Side-chain chemistry of a minibinder against ribosomal protein bS6

A binder that lies against a beta sheet must deal with nonpolar side chains on its face, backbone hydrogen-bonding groups along its edge and charged residues around its rim. Any polar group that it takes away from water needs a new partner. Here an 83-residue minibinder meets that problem on the small ribosomal subunit protein bS6 from Alphaproteobacteria. All the structures and outcomes that follow are computed predictions, untested by experiment.

Target sequence: MSNYEHVIISRPDISSTQVEEMVKHLGEKLKPLGGKVVGTEYWGLKNLAYRIKKNRKAHYSMLQIEAPAAAIHEIERQHRINEDILRYMSIRVEEFPEGPSPIMAKREERRRRDESDRR

Starting binder: GPLSYKELVAAGWFYINAPVSSPSDEESLPPELREAYEEFFRLVEEQRGVRPEDITVGGAEPDPDDPEVKRAVRAFLARLRAQ

Each round compares a variant with the parent, the best design so far. Residues belong to the binder unless marked as the target's.

Round 1 is E7Y/F14Y, in the first helix. E7 touches target P102, while F14 rests on target A49 and makes a backbone hydrogen bond to target Y50. When the pair is introduced, the predicted complex is about as tight, and the parent stays. Y7 has no steady partner and Y14 keeps only target A49, so the lost contacts may be worth little here.

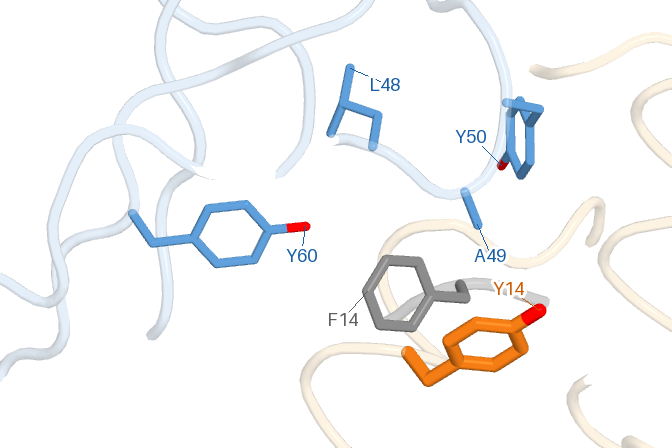
F14Y beside target L48, A49, Y50 and Y60, with the old side chain gray, the new one orange and target residues blue. These views use one predicted model apiece and draw its polar contacts as dashes; the text follows the consensus of the predictions, so the two can differ.

Round 2 makes the loop replacements S4A/A60L. S4 grazes target P102, and A60 touches target K53 while its backbone bonds to target L86 and R87. The variant is predicted to bind about equally and is not kept. A4 makes no lasting contact. L60 adds packing on target I52 and L86, perhaps too exposed to matter.

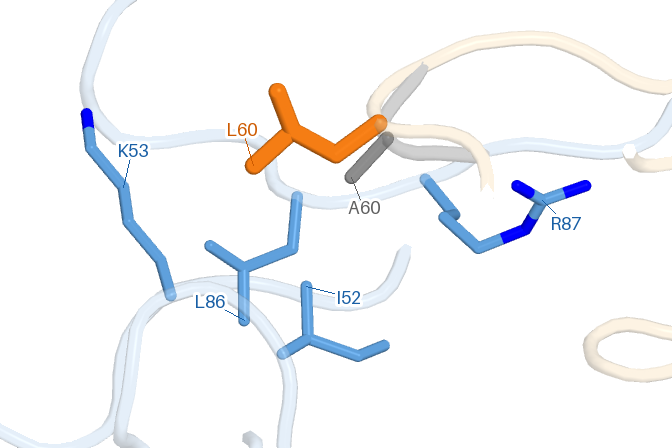
A60L with target I52, K53, L86 and R87.

Round 3 is R51E/I55A. Loop residue R51 has no steady partner, while I55, in the binder's strand, covers target M89 and I91. With these introduced, predicted affinity falls sharply, and the parent stands. No reliable bound structure emerges. Removing nonpolar cover from the sheet is a plausible cause, though the charge reversal may contribute.

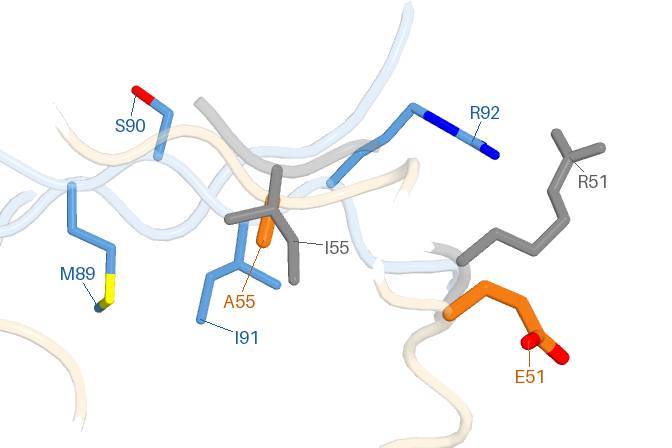
I55A and R51E with target M89, S90, I91 and R92.

Round 4 tries A10P/G58E. Helical A10 lies against target W43, and strand residue G58 pairs with the backbone of target Y88. The computed effect on binding is a large reduction, so both are dropped. The variant cannot be placed with confidence. Proline may disrupt the helix, and glutamate may crowd the paired strands.

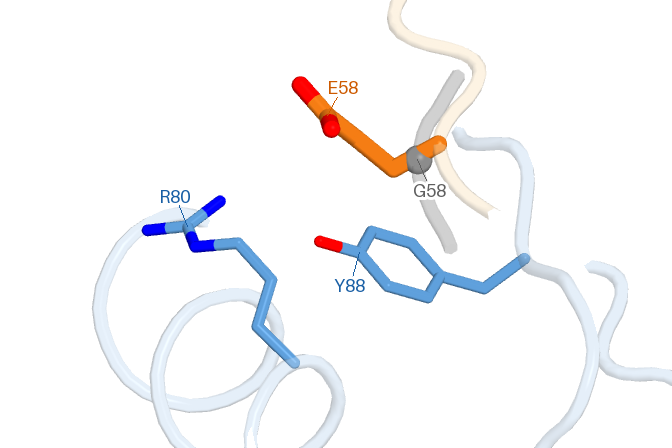
G58E with target R80 and Y88.

Round 5 is Y5H/V57I. Y5, in the first helix, lies over target E5, I91 and V93, and strand residue V57 meets target M89. There is reason to expect neither stronger nor weaker binding, and the parent remains. H5 moves to target P97, while I57 keeps target M89, as suits a conservative replacement.

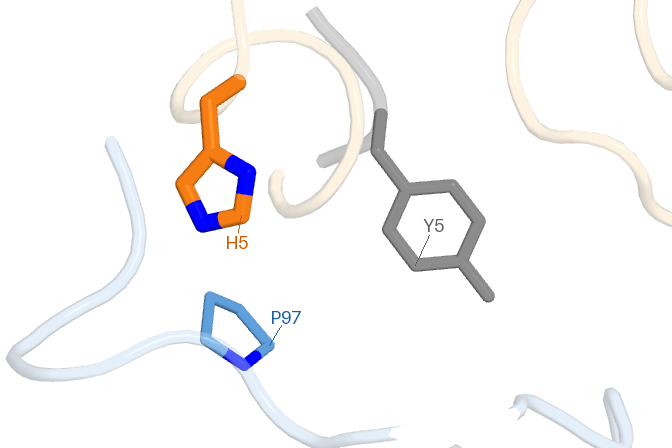
Y5H near target P97, with the old binder laid onto the new pose.

Round 6 brings W13L/D54Y. W13, in the first helix, contacts target Y60 and M89. Loop residue D54 holds target R92 by backbone pairing and a salt bridge. With both introduced, the modelled complex is weaker and is set aside. The binder shifts, and L13 additionally reaches target R87 and Y88. Y54 keeps the backbone bond but loses the salt bridge, a possible source of the cost.

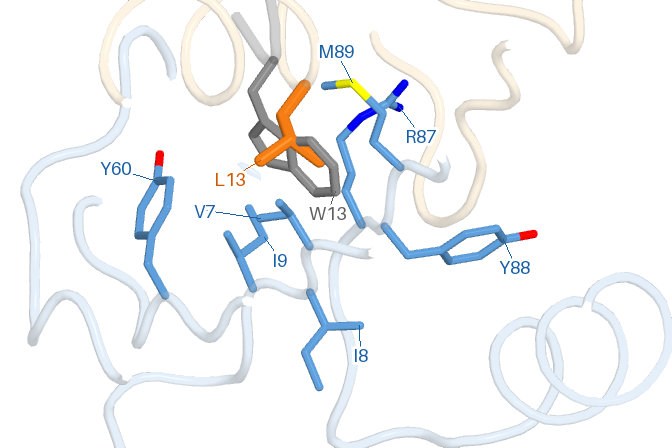
W13L among target V7, I8, I9, Y60, R87, Y88 and M89.

Round 7, D54Y/V57A, alters the partners of target R92 and M89. This variant is predicted to bind worse, leaving the parent in place. Its position on the target is uncertain, but the lost charge is again suspect, along with thinner cover for the methionine.

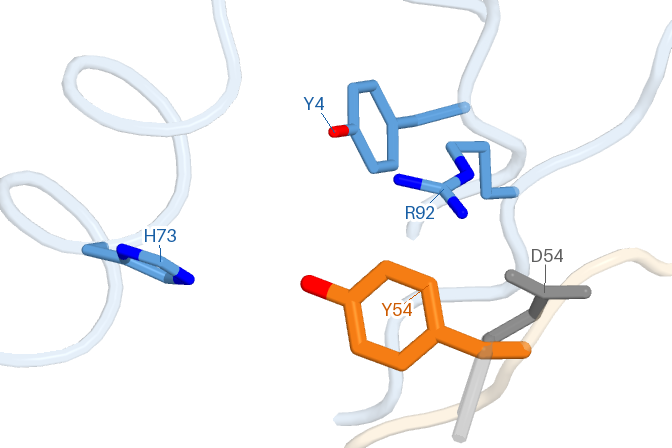
D54Y with target Y4, H73 and R92.

Round 8 is G58F/E68F. G58 pairs with target Y88, while E68, in the fourth helix, touches target Y50 and forms salt bridges with target R51 and R56. Predicted affinity falls steeply, and neither is kept. No trustworthy complex results. Bulk at the strand edge or the loss of charge pairing could be responsible.

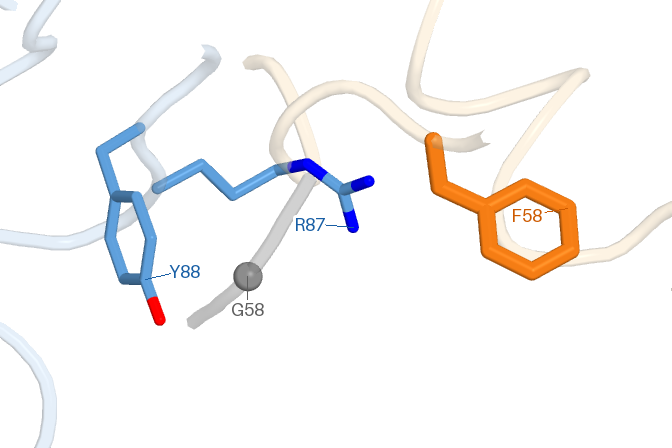
G58F near target R87 and Y88, with the variant laid onto the earlier design's pose.

Round 9 tries W13L/F14D, replacing the aromatic rings that sit on target Y60, M89 and A49. The predicted effect on binding is a large improvement, and this becomes the parent. L13 nestles among target V7, I9, R87, Y88 and M89. D14 hydrogen-bonds to target Y60 and the backbone of target A49, and nearby N17 gains a bond to target R87. Leucine seems to fit the nonpolar patch while aspartate satisfies its polar border, though neither can be credited alone.

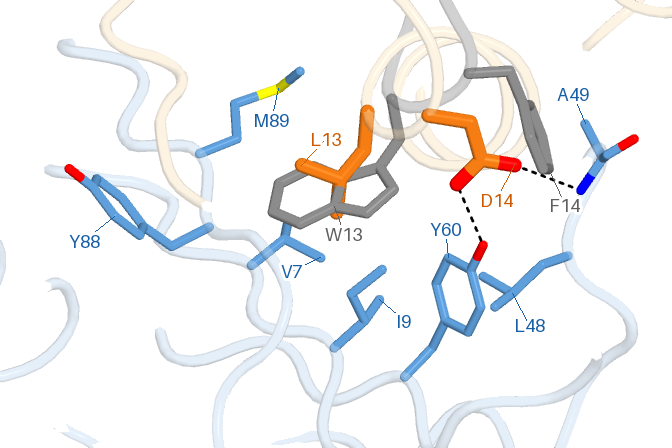
W13L and F14D with target V7, I9, L48, A49, Y60, Y88 and M89.

Round 10 is V9T/D54E. Helical V9 touches target I91, and D54 pairs with target R92. There is reason to expect weaker binding, so the parent stays. T9 contacts target V7, W43 and M89, E54 retains the salt bridge, and R48 loses target E95 and P97. A hydroxyl in nonpolar surroundings may be costly, or the longer acid may fit less well.

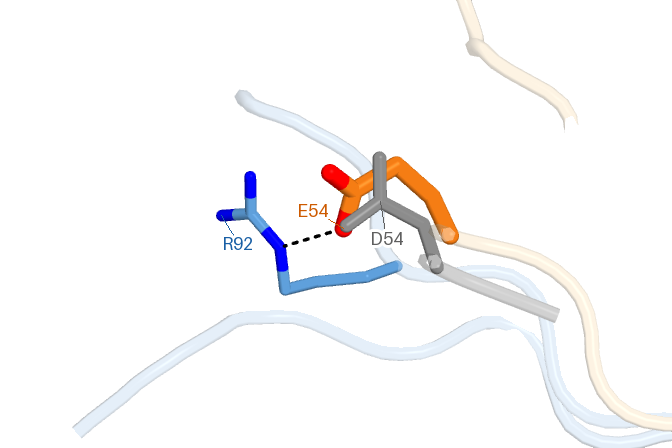
D54E with target R92.

Round 11 makes K6R/N17G. Helical K6 lies against target W43 and S101, and loop residue N17 bonds to target R87. When these are introduced, the predicted complex is tighter, and both are carried forward. R6 keeps the packing and adds salt bridges to target E5 and E41, while G17 only brushes target R87. The broad guanidinium group may repay the lost hydrogen bonds, including that from D14 to target Y60, although glycine's flexibility could also help.

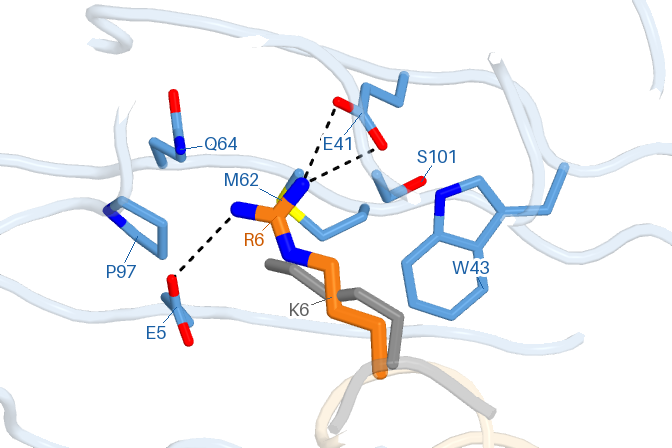
K6R with target E5, E41, W43, M62, Q64, P97 and S101.

Round 12 is Y15V/I16L. Y15, ending the first helix, rests on target A49 and makes a backbone bond to target Y50. Loop residue I16 skims target Y50 and R87. The variant is expected to bind about equally and is not adopted. V15 loses the packing but keeps the backbone bond, which may be what matters, and L16 remains peripheral.

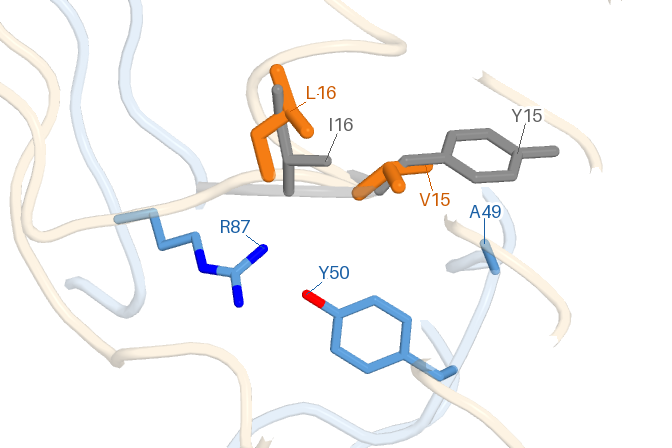
Y15V and I16L with target A49, Y50 and R87.

Round 13 tries L13V/G58H. L13 contacts target V7, R87, Y88 and M89, and G58 pairs with target Y88. Computed affinity falls greatly, and the parent holds. V13 trades packing on target R87 and Y88 for target I9 and Y60. H58 keeps the backbone bond and adds packing on target R80 and Y88. New contacts need not mean a better fit: valine is shorter and less suited to a helix, and histidine may strain the strand.

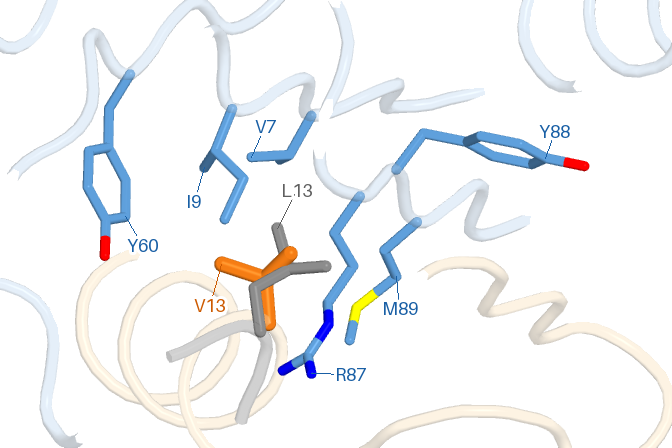
L13V with target V7, I9, Y60, R87, Y88 and M89.

Round 14 is Y5K/L13V, changing the same leucine and the tyrosine that hydrogen-bonds to target E5 and touches target I91. The predicted effect is a large reduction in binding, and both are discarded. K5 finds no stable partner, while V13 still touches the patch broadly. Valine is common to this loss and the previous one, which casts suspicion on it without isolating it.

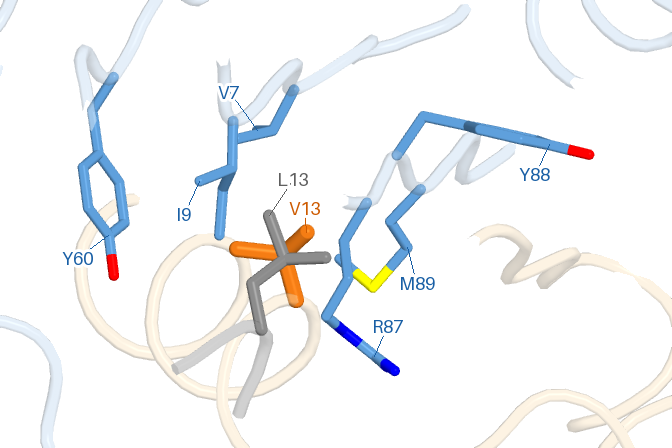
L13V in the Y5K/L13V variant, with target V7, I9, Y60, R87, Y88 and M89.

Round 15 brings I16L/E26I. I16 lightly touches target Y50 and R87, and E26, in the second helix, has no steady target contact. There is reason to expect stronger binding, and the variant becomes the parent. Neither new residue gains a partner. Elsewhere, L13 picks up target I9 and P62 target Y50, while Y5 and V9 lose some packing. These contacts do not clearly explain the gain.

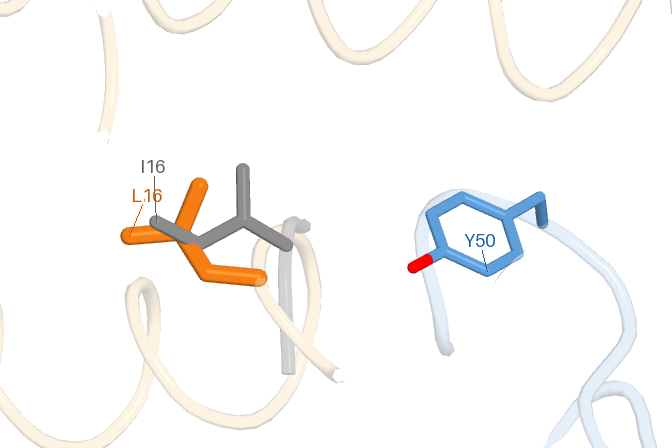
I16L beside target Y50.

Round 16 is Y15W/R48N. Y15 sits on target A49. R48, in the third helix, forms a salt bridge with target E5, touches target V93 and bonds to the backbone of target E95. When the pair is introduced, the modelled complex is much weaker, and the parent stays. W15 moves onto target Y50 and keeps its backbone bond, while N48 holds nothing steadily. Since position 15 tolerates valine in round 12, losing arginine's reach and charge is the likelier cause, though tryptophan's bulk is not excluded.

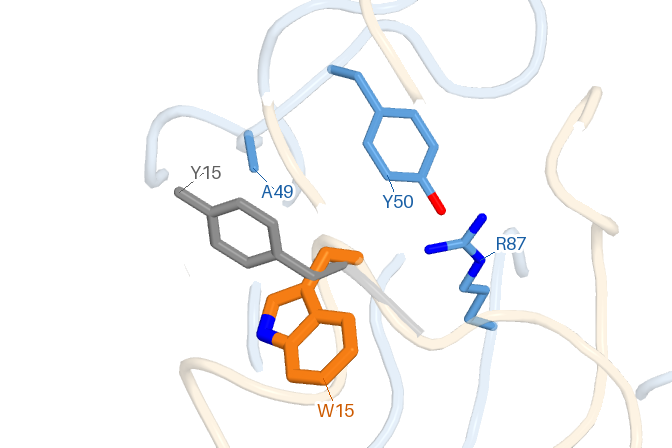
Y15W with target A49, Y50 and R87.

The best design of the series is that of round 15, which carries K6R/W13L/F14D/I16L/N17G/E26I. It is predicted to bind far better than the start, with a confidently modelled interface.

Final binder: GPLSYRELVAAGLDYLGAPVSSPSDIESLPPELREAYEEFFRLVEEQRGVRPEDITVGGAEPDPDDPEVKRAVRAFLARLRAQ

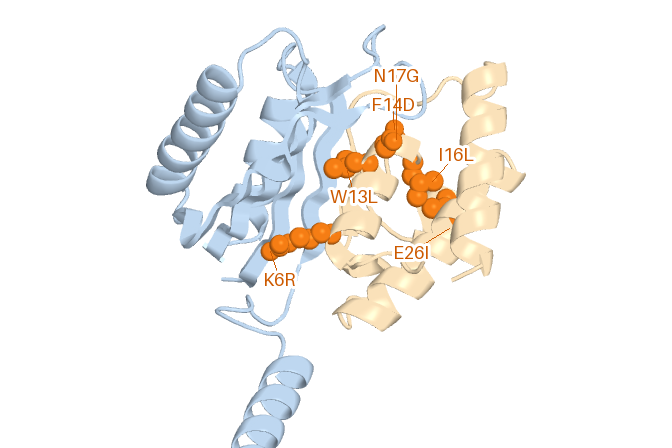
The whole final complex, with the target pale blue, the binder pale orange and side chains that differ from the start as orange spheres.

The predictions favor a binder that pairs its backbone at positions 54, 56, 58 and 60 with the edge of the target's sheet and covers the face with aliphatic side chains. That means I55 and V57 over target M89, V9 by target V7 and I91, and leucine at 13, together with aspartate at 14 against the backbone around target A49. At the rim they favor complementary charges: arginines at 6 and 48 for target E41 and E5, aspartate at 54 for target R92, and glutamate at 68 for target R51 and R56.

Because the replacements come in pairs, the cautions are inferences. The predictions argue against replacing G58 with a large residue, putting proline at 10 or valine at 13, trimming the strand's nonpolar side chains, or removing the charges that pair with the rim.